Designing an antibody Fv against an HPr domain-containing protein

How does an antibody grip a surface crowded with charges? The target is an HPr domain-containing protein from Planctomycetales, and its site mixes many acidic side chains with a few basic and hydrophobic ones, spread over helices and loops. Covering a charge costs it water, so a binder must offer something in return.

Target sequence: METGNQPKATRAVEVKNPQGLHLRPGEAFARTASEFKSTIEVISGDRRVDGKSLLDIATLGASQGTQLEIEAHGPDAEVAVEVLAKIVETTSVDELTKEP

Starting design: VH: QVQLTESGPGLVAPSQSLSITCTVSGFSLTYYDIHWVRQPPGKGLEWLVVITQDGSPYYNSALKSRLSISKDNSKSQVFLKMNSLQTDDTAMYYCARLNLKVYWGQGTTLTVSS VL: DIELTQSPATLSVTPGDSVSLSCRASQSVSLFLHWYQQKSHESPRLLIKYAKTLVSGIPSRFSGSGSGTDFTLSINSVETEDFGMYFCQQDYEVPYTFGGGTKLEIK

Here is the predicted structure of the unmutated complex.
Amino acid sequence: METGNQPKATRAVEVKNPQGLHLRPGEAFARTASEFKSTIEVISGDRRVDGKSLLDIATLGASQGTQLEIEAHGPDAEVAVEVLAKIVETTSVDELTKEP
Amino acid sequence: QVQLTESGPGLVAPSQSLSITCTVSGFSLTYYDIHWVRQPPGKGLEWLVVITQDGSPYYNSALKSRLSISKDNSKSQVFLKMNSLQTDDTAMYYCARLNLKVYWGQGTTLTVSS
Amino acid sequence: DIELTQSPATLSVTPGDSVSLSCRASQSVSLFLHWYQQKSHESPRLLIKYAKTLVSGIPSRFSGSGSGTDFTLSINSVETEDFGMYFCQQDYEVPYTFGGGTKLEIK
Repeated sequence: METGNQPKATRAVEVKNPQGLHLRPGEAFARTASEFKSTIEVISGDRRVDGKSLLDIATLGASQGTQLEIEAHGPDAEVAVEVLAKIVETTSVDELTKEP
Repeated sequence: QVQLTESGPGLVAPSQSLSITCTVSGFSLTYYDIHWVRQPPGKGLEWLVVITQDGSPYYNSALKSRLSISKDNSKSQVFLKMNSLQTDDTAMYYCARLNLKVYWGQGTTLTVSS
Repeated sequence: DIELTQSPATLSVTPGDSVSLSCRASQSVSLFLHWYQQKSHESPRLLIKYAKTLVSGIPSRFSGSGSGTDFTLSINSVETEDFGMYFCQQDYEVPYTFGGGTKLEIK
């Protein structure tokens, strides 16, 4: 039942997305987190929320520039934190330029 | 079950435009990005473009001036257009969902020939 | 753009041999490197995602290793069904790119 192999991974990140973790980026984060078997938490200062809950992510209020920690426990924890960190750290060049 | 299906014209002349449609089933375009990838005969894979779930496109810069992508979420369709076709645009064209669970269409062949 | 360089271009082996295929990225892609198999007239088939995660339904003789810039796909005891093309692909940044491929063929 209990596995003896439950890795922990953490990744500190700065929100670099201009929209922060609001609306679309927050939905992308929560949806992506839900694809992993690991439990996912996002920490901002004293606040710790479920990374798989869109509502929890939205209530975190993480704007561009916010320092966060992503914490995962489970068999895919290392991959999970790296994938999720990339969502948080992505700055889209195409948002700064006009579409053709 | 998740499926993606490409449909296109098969044969076009140089300098004309290509229009290819990707029809998806088993998931909503409002939740998943769709990518286009091509493969010339006997050659490797070249990534072309993604349209994100919110409708934002990101193009391969080498082809950006000739490509456009759009979608109709209610019809579960993604539309790829490529202008100014040349013979070296001859390839198999795939649409794909390349997230954590990966699905490829069967591809549609485009031949650009006089 | 991130270039992916695969080597060797061709591996000729006998069933039962073990092989390693190399993929090198021109800059770090972290764990965002994936391995595909492609047989003639078929769509690519994902084998390994995020450098080392075996996709459900893929035989355990396939394994992946590496991070950053240097990646390896290993096949332990090649079977006749394994012959075909193998591609690495990165999704660390747009444009996504593929390696040129390694052909695995029967000796």

The structures and all effects on binding come from a predictive model's assessment of the interface, not from measurement. Residues are numbered sequentially along each chain, without an antibody numbering scheme. Each variant is built on and compared with the working design, the best so far.

1. Problem: What does heavy D54S do in CDR-H2? Solution: Predicted affinity decreases. The aspartate grazes target R24, whereas serine has no lasting contact and the pose shifts. A weak charge attraction may be lost.

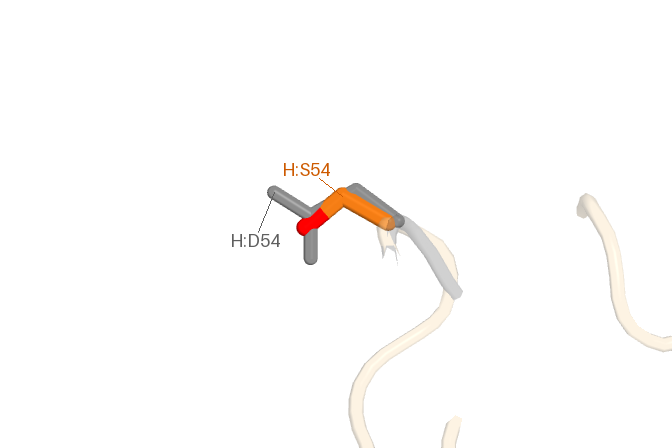
Heavy D54S, with the old binder overlaid on the new pose; old side chains are gray, new ones orange, and target residues, when close enough to draw, blue. Dashes in these pictures mark polar contacts in a single prediction; the discussion ignores those that don't recur across predictions.

2. Problem: How does heavy D54E + L100P fare? Solution: It is predicted to weaken binding. The longer heavy E54 forms a salt bridge with target R24, but the pose shifts. In CDR-H3, leucine rests against target E35 and F36, and proline keeps only E35. Losing that aromatic neighbour may outweigh the new bridge.

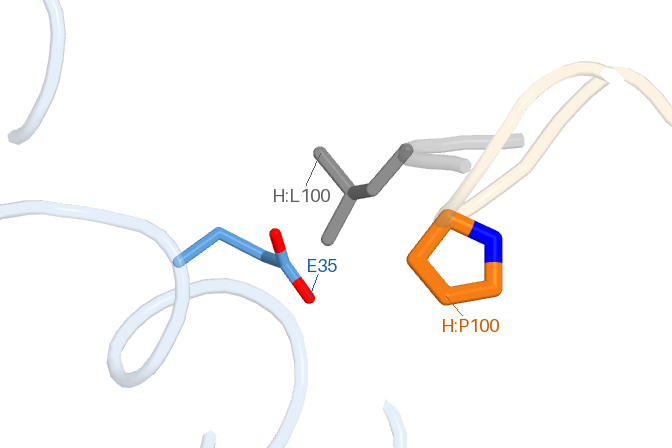
Heavy L100P beside target E35, with the old binder overlaid on the new pose.

3. Problem: What follows from heavy P57N + light E93D? Solution: Predicted affinity is about unchanged, and neither mutation is kept. Heavy position 57 in CDR-H2 brushes target E99 either way, while the shorter CDR-L3 acid loses a marginal contact with target K86. The pose shifts, and heavy Y31 loses its backbone hydrogen bond to target R31.

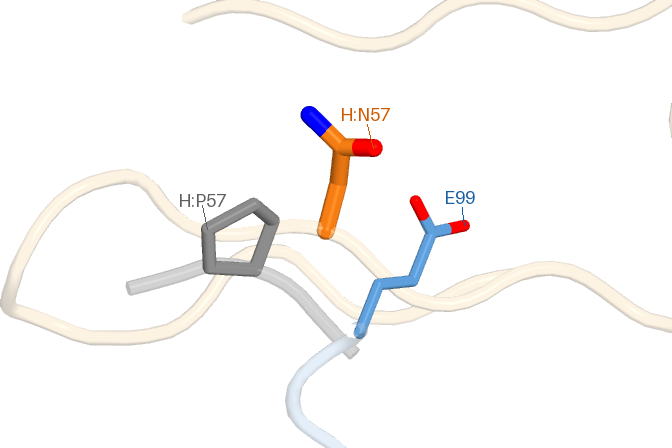
Heavy P57N near target E99.

4. Problem: What about heavy Q53E + N99G? Solution: Predicted affinity increases, and both enter the working design. The contacts do not explain why: heavy position 53 in CDR-H2 still only skims target R24, and heavy position 99 in CDR-H3 still has no stable partner. Attraction to the arginine or a more flexible loop could contribute.

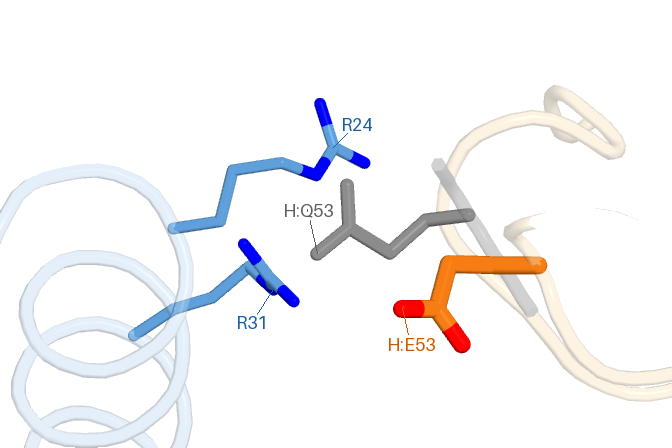
Heavy Q53E with target R24 and R31.

5. Problem: What happens with heavy S56I + light L31D? Solution: Predicted affinity decreases sharply, and the antibody cannot be placed reliably. Heavy S56 has no regular contact to lose, but light L31 in CDR-L1 lies against target E78 and V79. Aspartate there plausibly trades hydrophobic packing for repulsion, though its effect is not isolated.

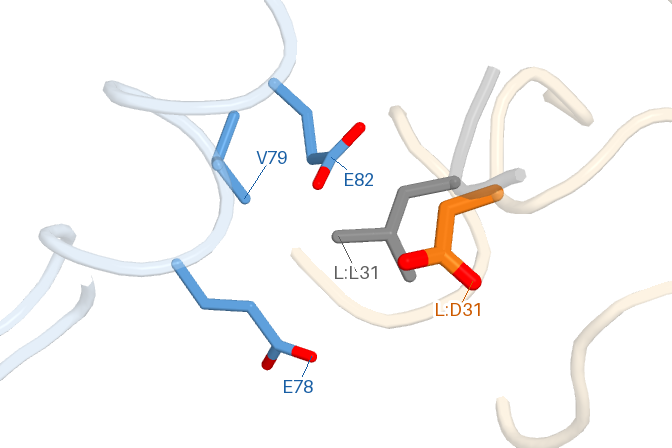
Light L31D, overlaid on the earlier pose, with target E78, V79 and E82.

6. Problem: How does light F32Y + K52A compare? Solution: It is predicted to weaken binding greatly, leaving no trustworthy pose. Light F32 in CDR-L1 nestles against target E82, V83 and K86, and light K52 in CDR-L2 forms a salt bridge with target E78. Alanine cannot make that bridge, and tyrosine's hydroxyl may fit poorly.

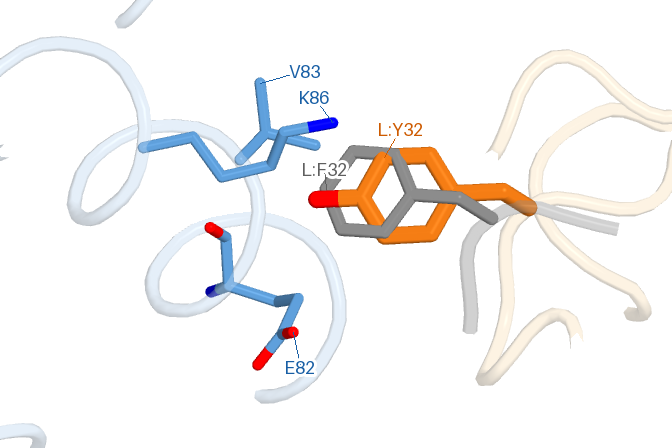
Light F32Y with target E82, V83 and K86.

7. Problem: What comes of heavy Y59F + light F32Y + light V94I? Solution: Predicted affinity decreases steeply, and the pose is again uncertain. Of the replaced residues, only light F32 holds a steady target contact. Sharing light F32Y with the previous variant casts suspicion on the hydroxyl, without proving it responsible.

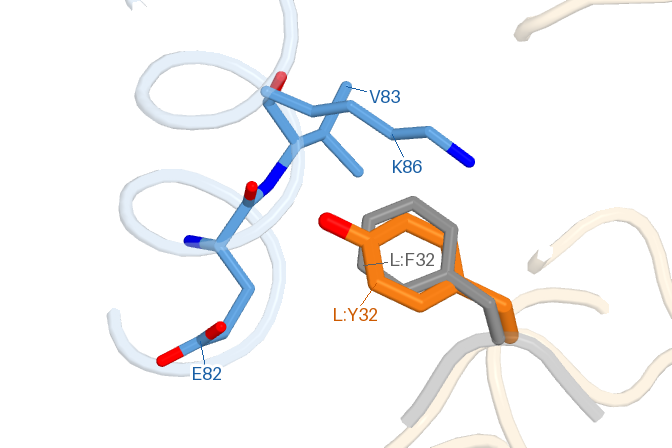
Light F32Y in this variant, beside target E82, V83 and K86.

8. Problem: What does light T53L do in CDR-L2? Solution: It is predicted to strengthen binding and is carried forward. Threonine hardly reaches target V79, whereas leucine packs against both V79 and D76. The larger nonpolar side chain probably covers the valine better. Elsewhere, heavy Y58 gains contact with target V93.

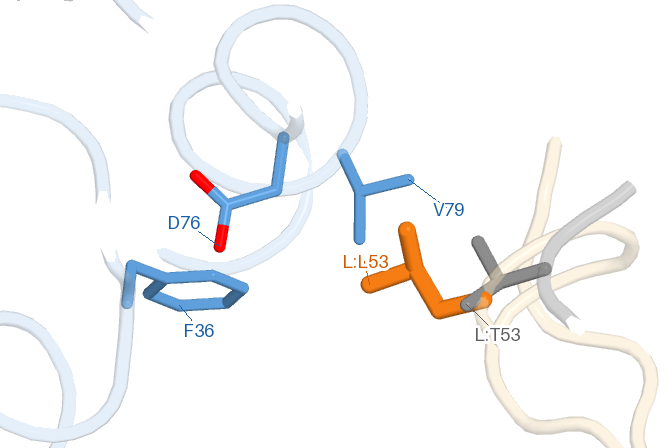
Light T53L with target F36, D76 and V79.

9. Problem: What is the effect of heavy Y31D + I34V in CDR-H1? Solution: Predicted affinity stays about level, so the working design stands. Heavy position 31 exchanges packing against target E27 for a salt bridge with target R24, keeping its backbone hydrogen bond to target R31. Gain and loss may cancel. Heavy position 34 stays out of steady contact.

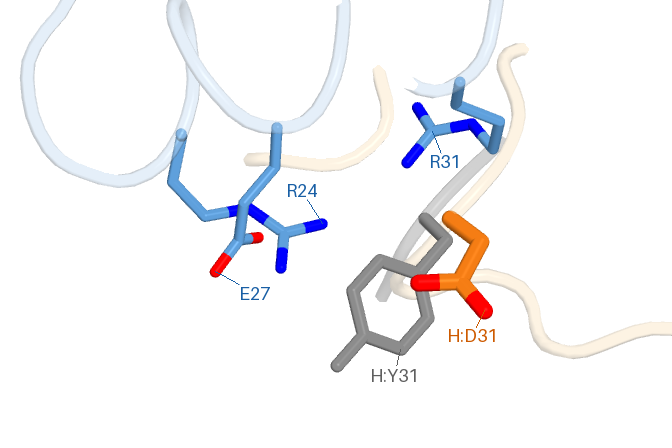
Heavy Y31D with target R24, E27 and R31.

10. Problem: What if heavy D33N + light D91N neutralizes two acids? Solution: Predicted affinity hardly moves, and neither is retained. The aspartates lack stable target partners. In a shifted pose, heavy N33 in CDR-H1 merely brushes target D94, E95 and E99, and light N91 in CDR-L3 grazes target L96. Heavy Y31 adds packing against target R31.

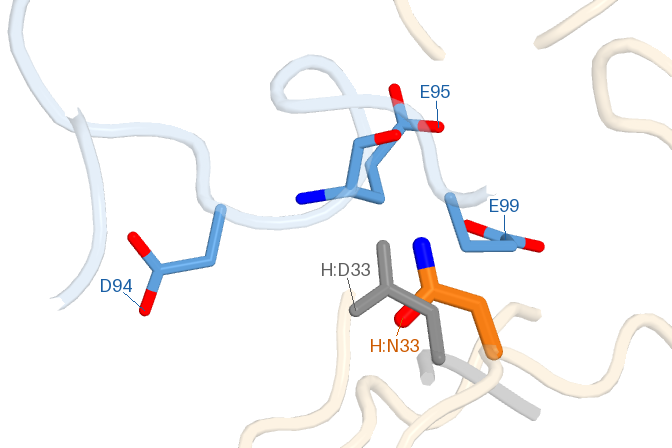
Heavy D33N with target D94, E95 and E99.

11. Problem: How does light Y50Q fare in CDR-L2? Solution: Predicted affinity decreases greatly. Both side chains touch target V79 and V83, and light L31 even gains target E82, so the contacts alone do not account for it. A broad aromatic ring presumably covers these helical valines better than a flexible polar amide.

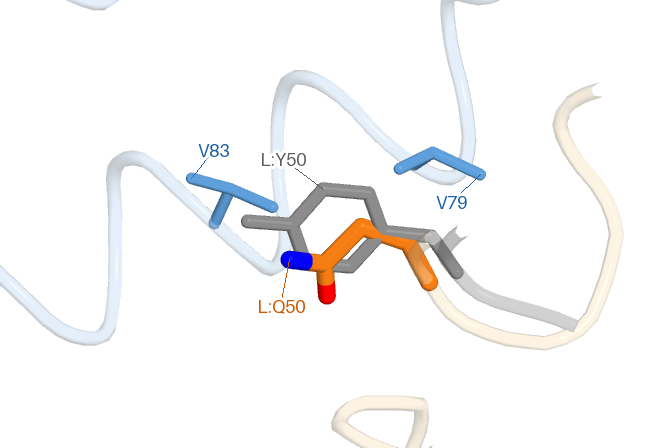
Light Y50Q with target V79 and V83.

12. Problem: What does heavy D33N do alone? Solution: Predicted affinity is essentially the same, and the mutation is set aside. Neither side chain engages the target steadily. Heavy Y31 loses its backbone hydrogen bond to target R31, and heavy Y58 its contact with target V93, at no evident cost.

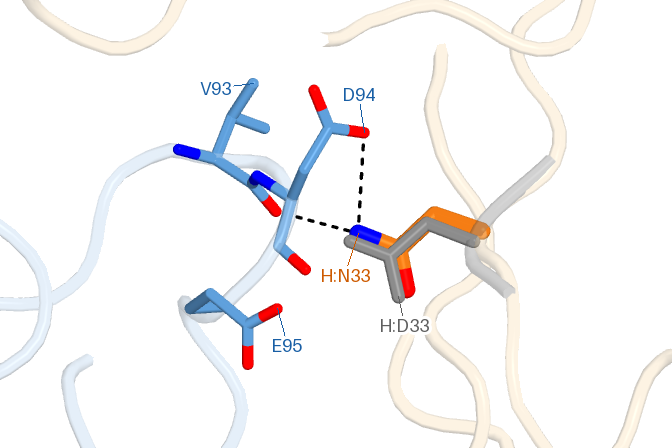
Heavy D33N with target V93, D94 and E95.

13. Problem: What results from heavy Y31D + D33N + Y58I? Solution: Predicted affinity increases, and all three join the working design. In CDR-H2, tyrosine lies along target S92, V93 and D94, whereas isoleucine meets target L96, as heavy V50 now does in the shifted pose. Heavy N33 gains packing and a backbone hydrogen bond with target E99, whose backbone also bonds to that of heavy L100. Heavy E53 forms a salt bridge with target R24. Heavy D31 keeps the backbone bond to target R31 but replaces packing against target E27 with a nearby like charge. Heavy Y58I is the new ingredient, yet the benefit may require the combination.

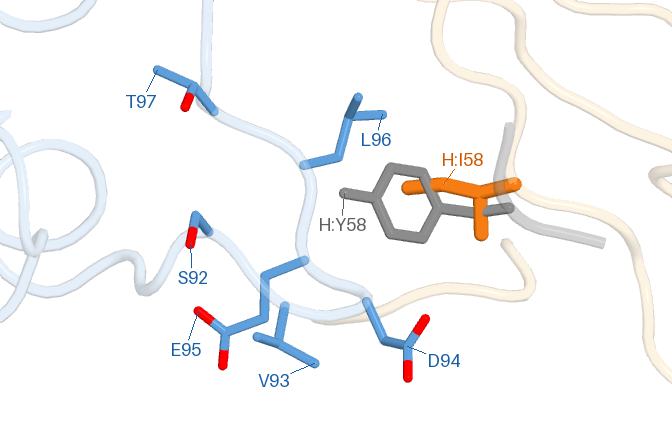
Heavy Y58I beside target residues S92 through T97.

14. Problem: What does heavy K101M do in CDR-H3? Solution: It is predicted to weaken binding severely. Lysine forms a salt bridge with target E35, which the similarly sized but uncharged methionine scarcely touches. The pose shifts, heavy N33 and L100 lose their hydrogen bonds to target E99, and heavy E53 loses packing against target R24. The charge therefore seems to anchor neighbouring contacts too.

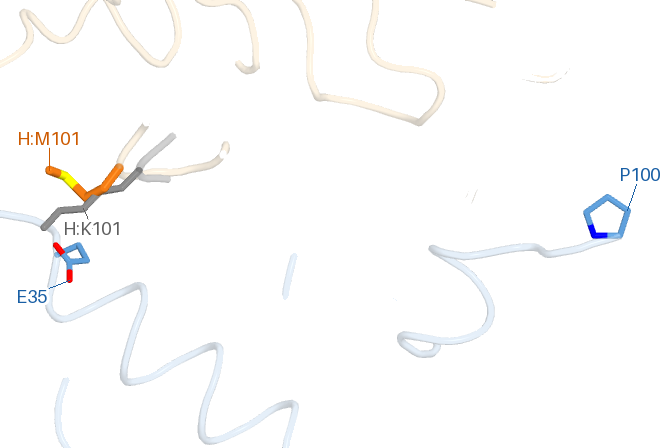
Heavy K101M with target E35 and P100.

15. Problem: Where does heavy L100G + light Y96M lead? Solution: Predicted affinity decreases sharply. Leucine covers target E35, F36 and P100, while glycine only skims E35 and P100. In CDR-L3, methionine gives up tyrosine's contact with target L96. The pose shifts, and heavy D31 and Y32 lose hydrogen bonds to target R31. Lost packing at either mutated position could be responsible.

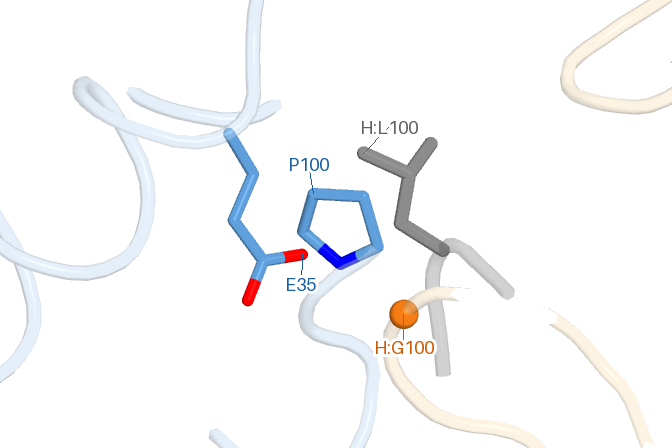
Heavy L100G near target E35 and P100, with the old binder overlaid on the new pose.

16. Problem: How does light F32W + L53K + Y92W compare? Solution: It is predicted to weaken binding greatly, and the pose is different. Light position 32 leaves target E82, V83, K86 and K98 for F36, K37 and D76. Light position 92 moves its packing and backbone hydrogen bond from target K86 to K37, and light K53 loses leucine's hold on target D76 and V79. Bulkier rings, the added charge or both may disfavor the earlier fit.

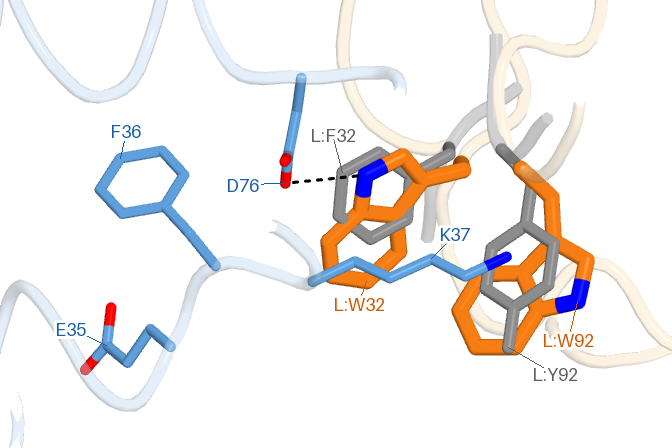
Light F32W + Y92W near target E35, F36, K37 and D76, with the old binder overlaid on the new pose.

17. Problem: What does light Y50Q do in the current working design? Solution: Again, predicted affinity decreases greatly, although glutamine still touches target V79 and V83. The shifted pose adds hydrogen bonds to target E82, V93 and D94 but loses those from heavy D31 and Y32 to target R31. New polar contacts apparently do not make up for the ring.

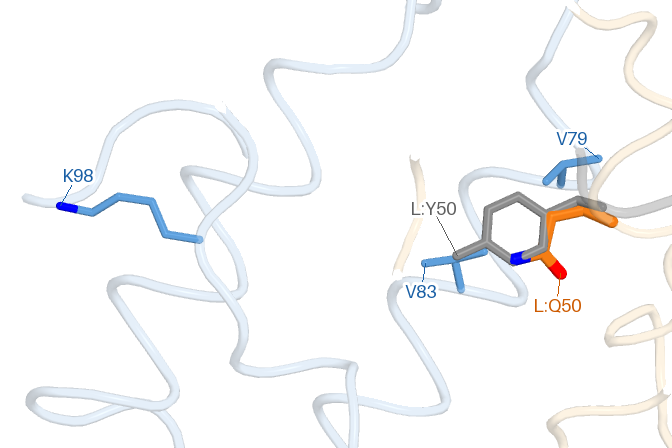
Light Y50Q with target V79, V83 and K98.

The best design is variant 13, whose predicted affinity is far above that of the start. It carries heavy Y31D + D33N + Q53E + Y58I + N99G and light T53L.

Final design: VH: QVQLTESGPGLVAPSQSLSITCTVSGFSLTDYNIHWVRQPPGKGLEWLVVITEDGSPIYNSALKSRLSISKDNSKSQVFLKMNSLQTDDTAMYYCARLGLKVYWGQGTTLTVSS VL: DIELTQSPATLSVTPGDSVSLSCRASQSVSLFLHWYQQKSHESPRLLIKYAKLLVSGIPSRFSGSGSGTDFTLSINSVETEDFGMYFCQQDYEVPYTFGGGTKLEIK

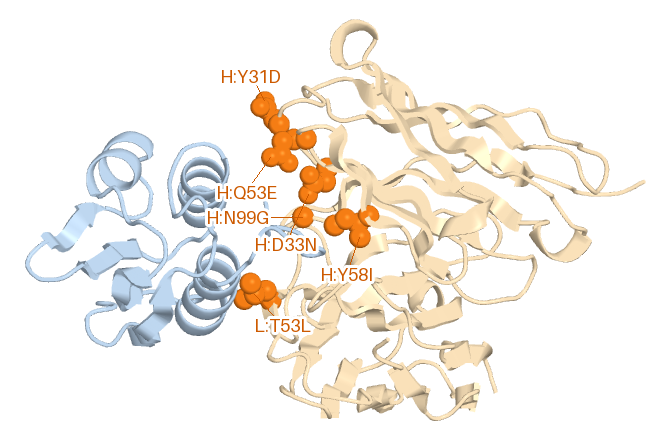
The final complex, with the target pale blue, the binder pale orange and side chains that differ from the start as orange spheres.

On the light chain, the predictions favor nonpolar cover for target V79 and V83: an aromatic Y50, leucine at 53 and, on less direct evidence, L31 and F32. Around that patch, light K52 pairs with target E78, light D91 pairs with target K98, and light Y92 rests against target K86.

On the heavy chain, they favor a positive K101 facing target E35. Combined mutations also support a hydrophobic L100 against target F36 and P100, an acidic E53 by target R24, a neutral polar N33 by target E99, and an aliphatic I58 that joins heavy V50 and light V94 and Y96 around target L96.

The predictions disfavor replacing the light Y50 ring with an amide or removing the heavy K101 charge. They also suggest caution about enlarging light F32, charging light positions 31 or 53, or putting glycine or proline at heavy position 100. An added salt bridge or hydrogen bond does not ensure higher predicted affinity when packing is lost along with it.